# A nanobody against a DUF302 protein, swap by swap

The starting design was a 118-residue nanobody, modelled against a patch of helix, strand and loop on a bacterial DUF302 domain-containing protein.

Target: MQQLDYTVETKNNFEDTVISIEAKAQEKGFRVLAVHDVKATLESKGFNRDPLTIIEICNAKYASEVLAKDIKLALMLPCPICVYVEDNKTFISAMRPAAIPDFFPEADIKTIADEVDKIVVSILDEIK

Starting nanobody: QVQLVESGGGLVQPGGSLRLSCAASGFTFSSYTYNWYRQVPGQGLEWVTSIYLSNLAAYADSVKGRFTVSRDNPKSTVSLQMNSLKPEDTGVYYCMALGGGYGDPDHWGQGTQVTVSS

Predicted complex (target, then binder):
């Protein structure tokens, strides 16, 4: 069973980490579709937390290929990369695309999932 | 029709300021990273700054502390505030919306001239 997440600590501060993920994802052929400042949203509603930002990335070619095999794979798109602060340390966490085929065994997506997984892991490794 | 149109360039003395604007039309403005590049006489195209979907920005070392980029999603504009201008900042400044490939190319404006001279 493939582990669900890949999580690393980074030496970079929170904001520089967010910038680096946006820049690195685009360098590797992924669009950033949305960025969610979860702390700001929750604080506007009266809830407190440490910084958390969710960055949604997608590559149109890979997305089209997996959706053609099973439309329910839309539940796993776009790929989220999270940046958060815990105990004054900054972390980057991504769900492993390599874990997706275990939930869609008949969709024949292992090759695509493994390719995307390598890219996502490389984004995190090159920033940490 | 996708368009990026730069404005606000001109002639300014060293130490002066200019504010460049980039107006976007024909696409979903908020879904792009925007870049400023400059063509400096006798040199190639030089990256100046990027502003990301997070509204965070990165700057070339040569402009840090002097230039500030901002975006206004409701108005579909990117702005570049340029302070403490130097003769070395002279060039044609281009706004660019970063594409994602697969039929989504980079989109460039036509540029606006900035001249810093006494």
């Amino acid at each position: 069973m493939q582990q669900l997440d890949y999580t690393v600590e980074t030496k970079n501060n929170f904001e520089d980490t967010v910038i680096s993920i946006e820049a690195k994802a685009q360098e590797k052929g992924f669009r950033v579709l949305a960025v969610h400042d979860v702390k700001a949203t929750l604080e506007s509603k009266g809830f407190n937390r440490d910084p958390l930002t969710i960055i949604e990335i997608c590559n149109a070619k890979y997305a089209s290929e997996v959706l053609a095999k099973d439309i329910k794979l839309a539940l796993m798109l776009p790929c989220p990369i999270c940046v958060y602060v815990e105990d004054n340390k900054t972390f980057i966490s991504a769900m492993r695309p390599a874990a997706i085929p275990d939930f869609f065994p008949e969709a024949d997506i292992k090759t695509i999932a493994d390719e995307v997984d390598k890219i996502v892991v490389s984004i995190l490794d090159e920033i940490k | 029709q996708v368009q990026l149109v730069e404005s606000g360039g001109g002639l300014v003395q060293p130490g002066g300021s200019l504010r460049l604007s980039c107006a976007a039309s024909g696409f979903t403005f908020s879904s792009y990273t925007y870049n400023w590049y400059r063509q400096v006489p006798g040199q190639g195209l030089e990256w100046v700054t990027s502003i990301y979907l997070s509204n965070l920005a990165a700057y070339a070392d040569s402009v840090k502390g002097r230039f500030t980029v901002s975006r206004d999603n409701p108005k579909s504009t990117v702005s570049l505030q340029m302070n403490s201008l130097k003769p070395e900042d002279t060039g044609v400044y281009y706004c660019m919306a970063l594409g994602g490939g697969y039929g989504d190319p980079d989109h460039w404006g036509q540029g606006t001239q900035v001249t810093v001279s006494s």

Numbering runs sequentially along each chain, without an antibody scheme. Every structure and outcome here was computed, and none was measured at the bench.

In the binder's CDR2, Y52 and L56 lay along the target helix spanning E15 to Q26, while L53 and S54 hydrogen-bonded to its E22 and leaned on the neighbouring strand. Binder T33 and L98 met target Q26, and binder Y102 reached target N59 and K61. Binder S31, Y32 and D104 surrounded target R31, with D104 forming a salt bridge.

## 1. Y32M and Y102N

The first design replaced two binder tyrosines: Y32, against target R31, and Y102, against target N59 and K61. After Y32M and Y102N, the binder was predicted to bind much as before. M32 only grazed R31, while N102 hydrogen-bonded to N59. Neither ring seemed essential, and the starting design remained the current lead.

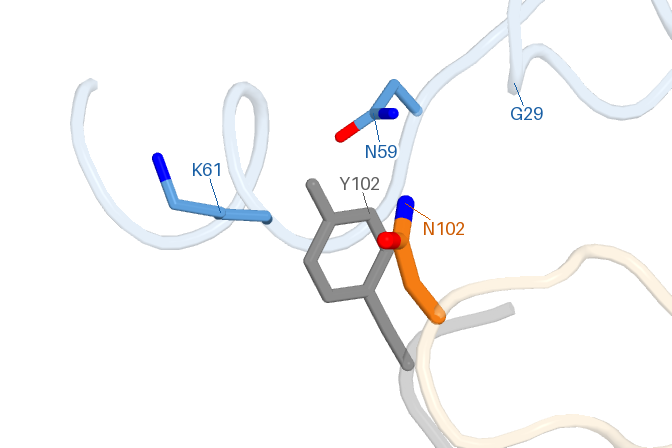
Y102N beside target G29, N59 and K61, with the old side chain gray, the new one orange and target residues blue. Only one of the repeated predictions is pictured each time, with dashes for its possible hydrogen bonds; the text goes by what most predictions agree on, which may be fewer bonds.

## 2. S31G and L56V

Binder S31 had a backbone hydrogen bond with target R31, and L56 covered target E15, V18 and I19. The complex bearing S31G and L56V was predicted to be far looser than the current lead's. No reliable pose emerged. Valine may have fallen short of the helix, or glycine may have slackened CDR1; the pairing left this open.

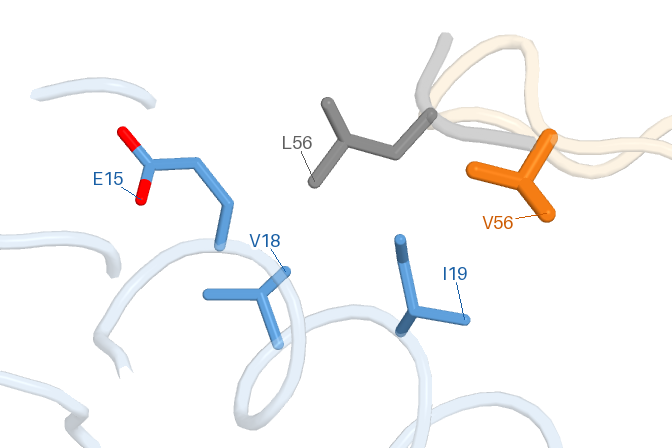
L56V with target E15, V18 and I19.

## 3. S31N and Y52F

These swaps altered binder S31, beside target R31, and Y52, which lay over target I19, E22 and A23. Introducing S31N and Y52F left predicted affinity about level. F52 kept all those helix contacts, whereas N31 lost the backbone hydrogen bond and merely brushed target R31 and V32. That bond apparently mattered little.

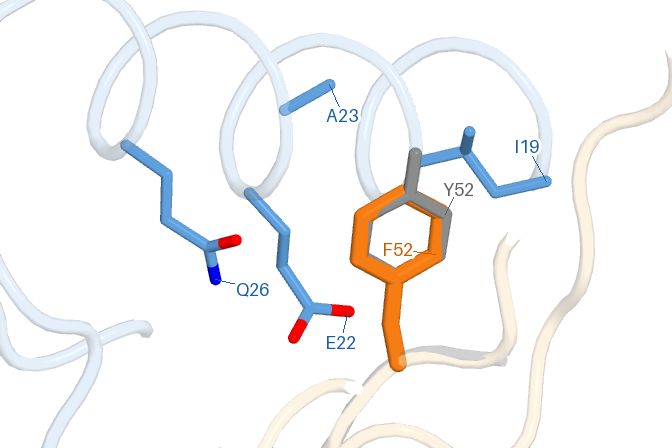
Y52F with target I19, E22, A23 and Q26.

## 4. S54N

Binder S54 held target E22 through backbone and side-chain hydrogen bonds and touched target V35. The S54N variant was predicted to bind far worse. It could not be placed with confidence. Asparagine also forms hydrogen bonds, but its longer side chain probably did not fit where serine's hydroxyl met the carboxylate.

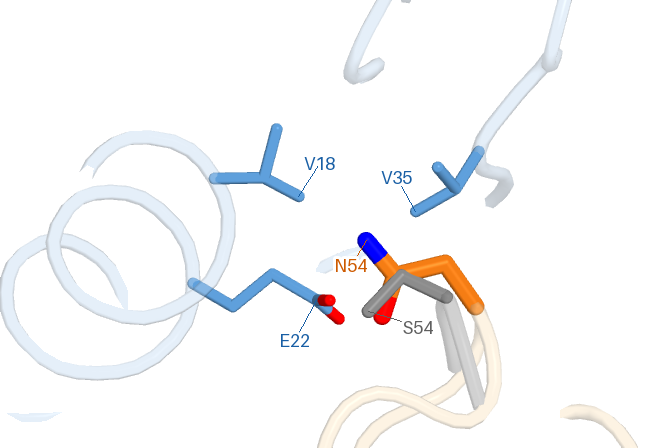
S54N laid onto the earlier pose, with target V18, E22 and V35.

## 5. Y52F

Y52F now came alone, removing the hydroxyl from the binder ring over target I19, E22 and A23. The computed outcome for binding was essentially no change. Phenylalanine made the same contacts, although elsewhere the binder let go of target L33 and N59. The ring, more than its hydroxyl, seemed to do the work.

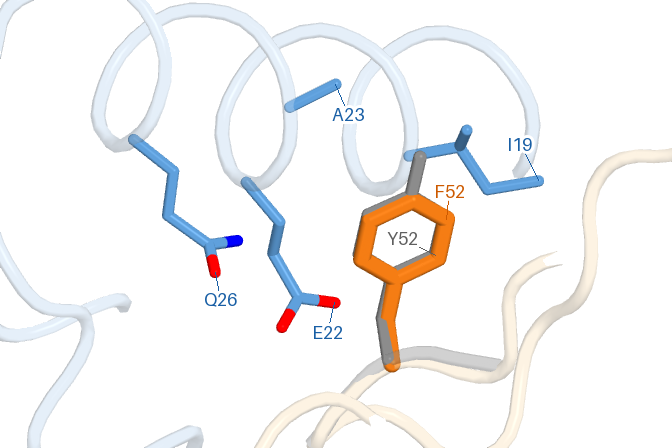
The lone Y52F swap beside target I19, E22, A23 and Q26.

## 6. Y52S and Y102R

Here serine replaced binder Y52 on the target helix, and arginine replaced Y102 beside target N59 and K61. After Y52S and Y102R, the binder was expected to bind much more loosely. Its position became uncertain. Serine could have left I19 and A23 uncovered, and arginine could have been repelled by K61, but the effects were not separable.

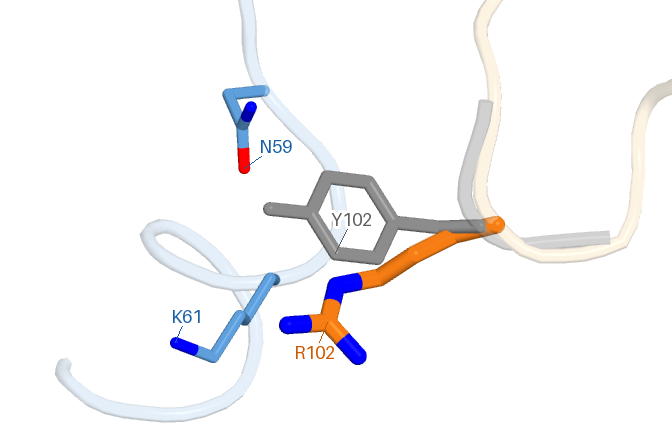
Y102R overlaid on the earlier pose, with target N59 and K61.

## 7. S31D

S31D put a negative charge on the binder residue that shared a backbone hydrogen bond with target R31. The resulting complex was predicted to be about as tight as the current lead's. D31 only skimmed target R31 and V32 and formed no salt bridge, so the carboxylate was presumably poorly placed to use the arginine.

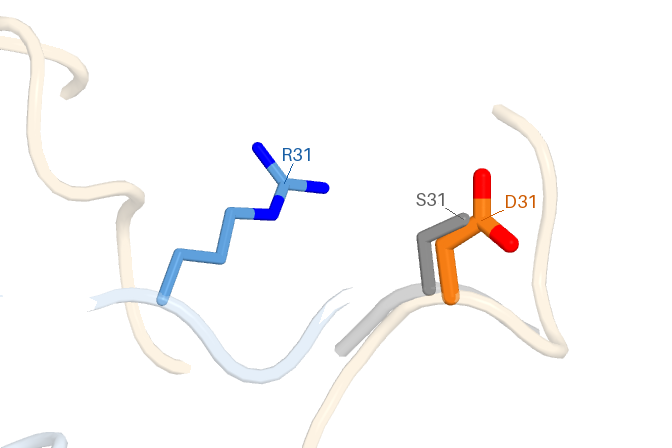
S31D next to target R31.

## 8. Y32K

Binder Y32 had rested against target R31. Introducing Y32K kept modelled affinity roughly where it was. The lysine found no lasting partner, and the binder lost S31's backbone hydrogen bond. Meanwhile binder L98 and the G99 backbone picked up target R31, and Y102 traded target N59 for L33. This CDR3 adjustment may have offset the losses.

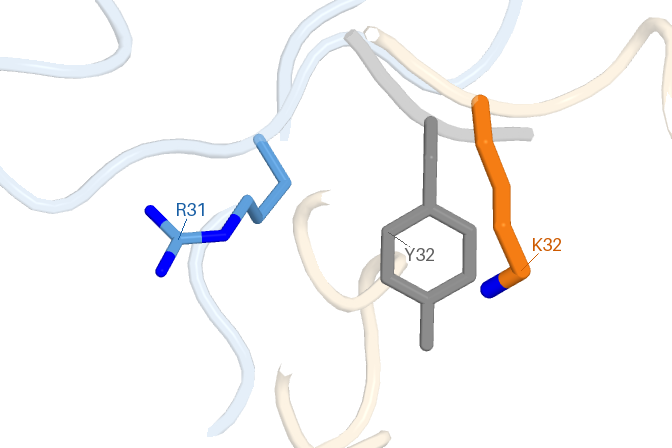
Y32K next to target R31.

## 9. S31A

S31A removed the hydroxyl from binder S31, whose link to target R31 ran through the backbone. The variant was predicted to bind about equally well. A31 kept that hydrogen bond, suggesting that the serine side chain contributed little in this setting.

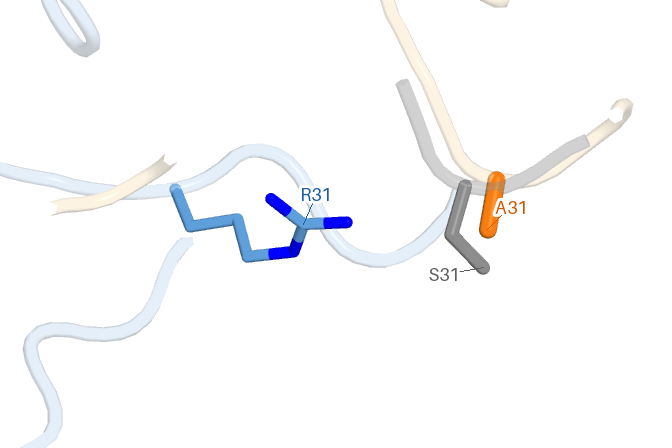
S31A alongside target R31.

## 10. Y52K

Y52K exchanged the binder ring covering target I19, E22 and A23 for a flexible, charged chain. The predicted outcome for binding was a steep decline. There was no trustworthy pose to inspect. Since phenylalanine had been tolerated, the helix probably needed a broad nonpolar face, which a possible charge pair with E22 could not replace.

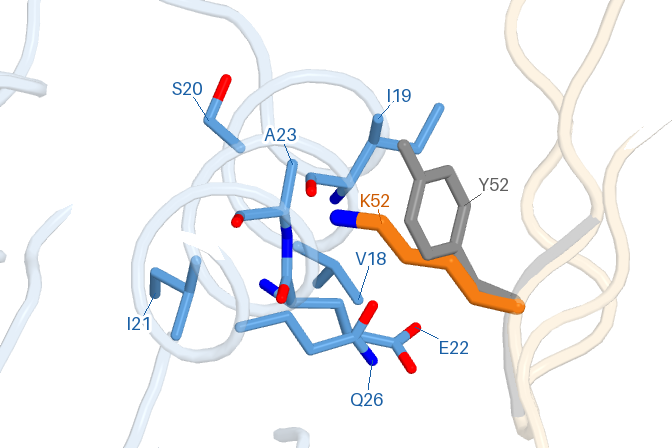
Y52K laid onto the earlier pose, with target residues including I19, E22, A23 and Q26.

## 11. T33L

Binder T33 had hydrogen-bonded to target Q26. After T33L, the binder was predicted to bind more loosely. Its placement was unreliable, but leucine has no hydroxyl to offer the glutamine, and its bulk may also have crowded the site. The starting design was still the current lead.

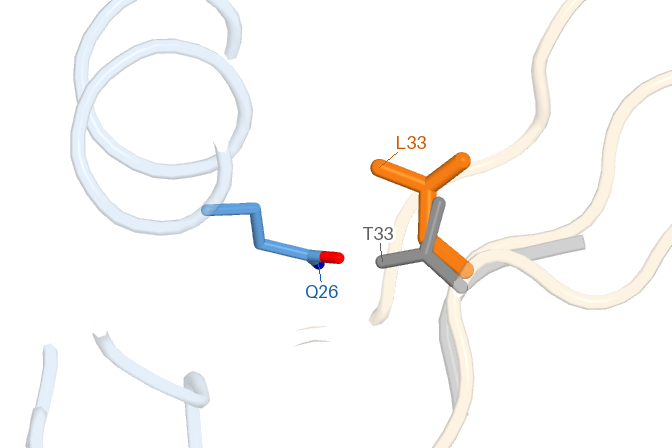
Binder swap T33L beside target Q26.

## 12. G99A and Y102D

Both swaps fell in CDR3, where G99 had no persistent target contact and Y102 lay against target N59 and K61. The complex bearing G99A and Y102D was predicted to be far tighter, and this design became the current lead.

D102 settled against target R31, A99 lightly touched it, and binder S31 gained a hydrogen bond to it, while binder L53 and L98 released target L33 and Q26, respectively. Alanine may have steadied the loop, and aspartate may have suited the arginine's charge, but this design alone could not apportion the gain.

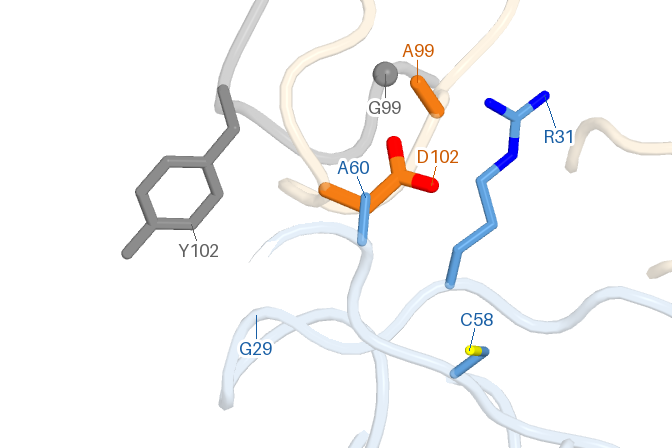
G99A and Y102D with target G29, R31, C58 and A60, the old binder laid onto the new pose.

## 13. S54G and D102G

Binder S54 was bonded to target E22, and D102 sat against target R31. Introducing S54G and D102G into the current lead sharply lowered its predicted affinity. No convincing arrangement was found. Losing serine's hydroxyl was a plausible cause, given the S54N result, though the glycine in CDR3 could also have contributed.

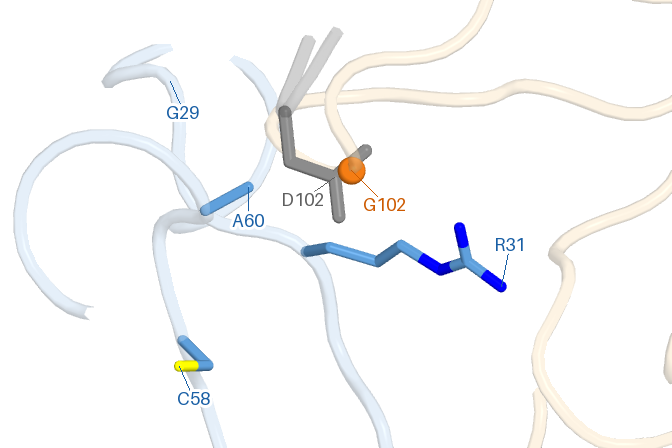
D102G with target G29, R31, C58 and A60.

## 14. D102Y

D102Y restored the binder's original tyrosine in place of the aspartate against target R31, leaving A99 in place. This variant was predicted to bind better and became the current lead.

Y102 lay against target K61 and made a backbone-to-backbone hydrogen bond with target G29, absent at the start. Binder L98 regained target Q26, while S31 lost its backbone bond to target R31. The earlier gain therefore traced to G99A, perhaps because alanine restricted CDR3 to a better-fitting shape.

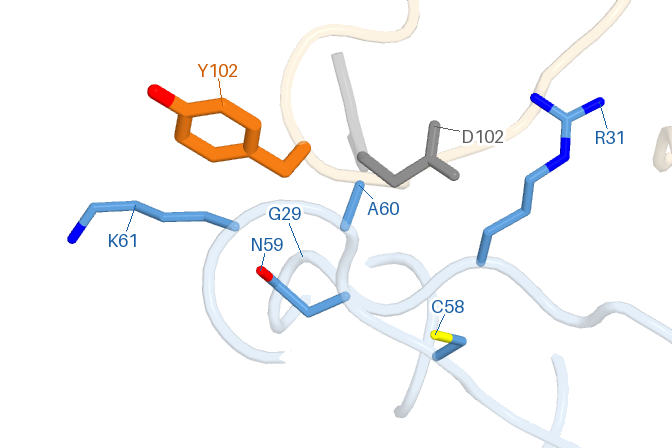
D102Y with target G29, R31 and C58 through K61.

## 15. S54N and Y102R

S54N and Y102R altered the binder serine on target E22 and V35 and the tyrosine on target G29 and K61. The computed outcome for binding was a large decline, and neither swap was kept. The pose was too uncertain to read. S54N had been damaging alone and could explain the loss, leaving arginine's share unknown.

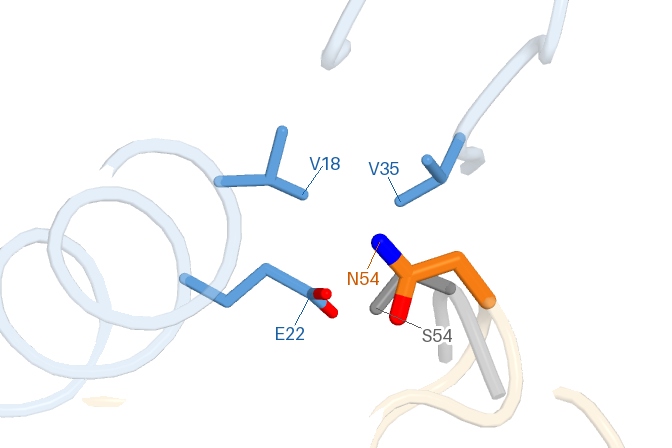
S54N superposed on the earlier pose, beside target V18, E22 and V35.

## What this target wants from a binder

The best was design 14, which differed from the start only by G99A yet was predicted to bind far better. In its confidently modelled interface, A99 rested against target R31.

Final nanobody: QVQLVESGGGLVQPGGSLRLSCAASGFTFSSYTYNWYRQVPGQGLEWVTSIYLSNLAAYADSVKGRFTVSRDNPKSTVSLQMNSLKPEDTGVYYCMALAGGYGDPDHWGQGTQVTVSS

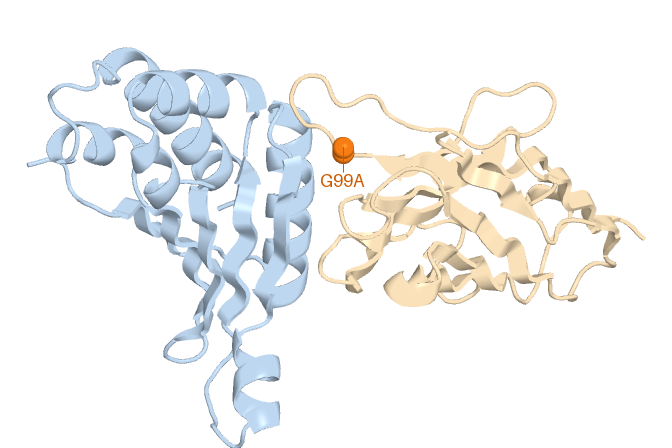
The final complex, with the target pale blue, the binder pale orange and the G99A side chain as orange spheres.

Along the target helix, the predictions favored an aromatic ring at binder position 52, tyrosine or phenylalanine, and small hydroxyl side chains at 54 and 33 to meet target E22 and Q26. Leucine looked worth keeping at 56, although it was only changed in a pair. In CDR3 they favored alanine over glycine at 99 and, alongside it, tyrosine over aspartate at 102. Binder L53, L98 and the salt-bridging D104 made contacts but were never varied, while positions 31 and 32 tolerated several side chains in the starting design.

The predictions argued against lysine at binder position 52, asparagine at 54 and leucine at 33. Designs that added glycine to the loops or put arginine at 102 also fared badly, though always with another suspect swap present.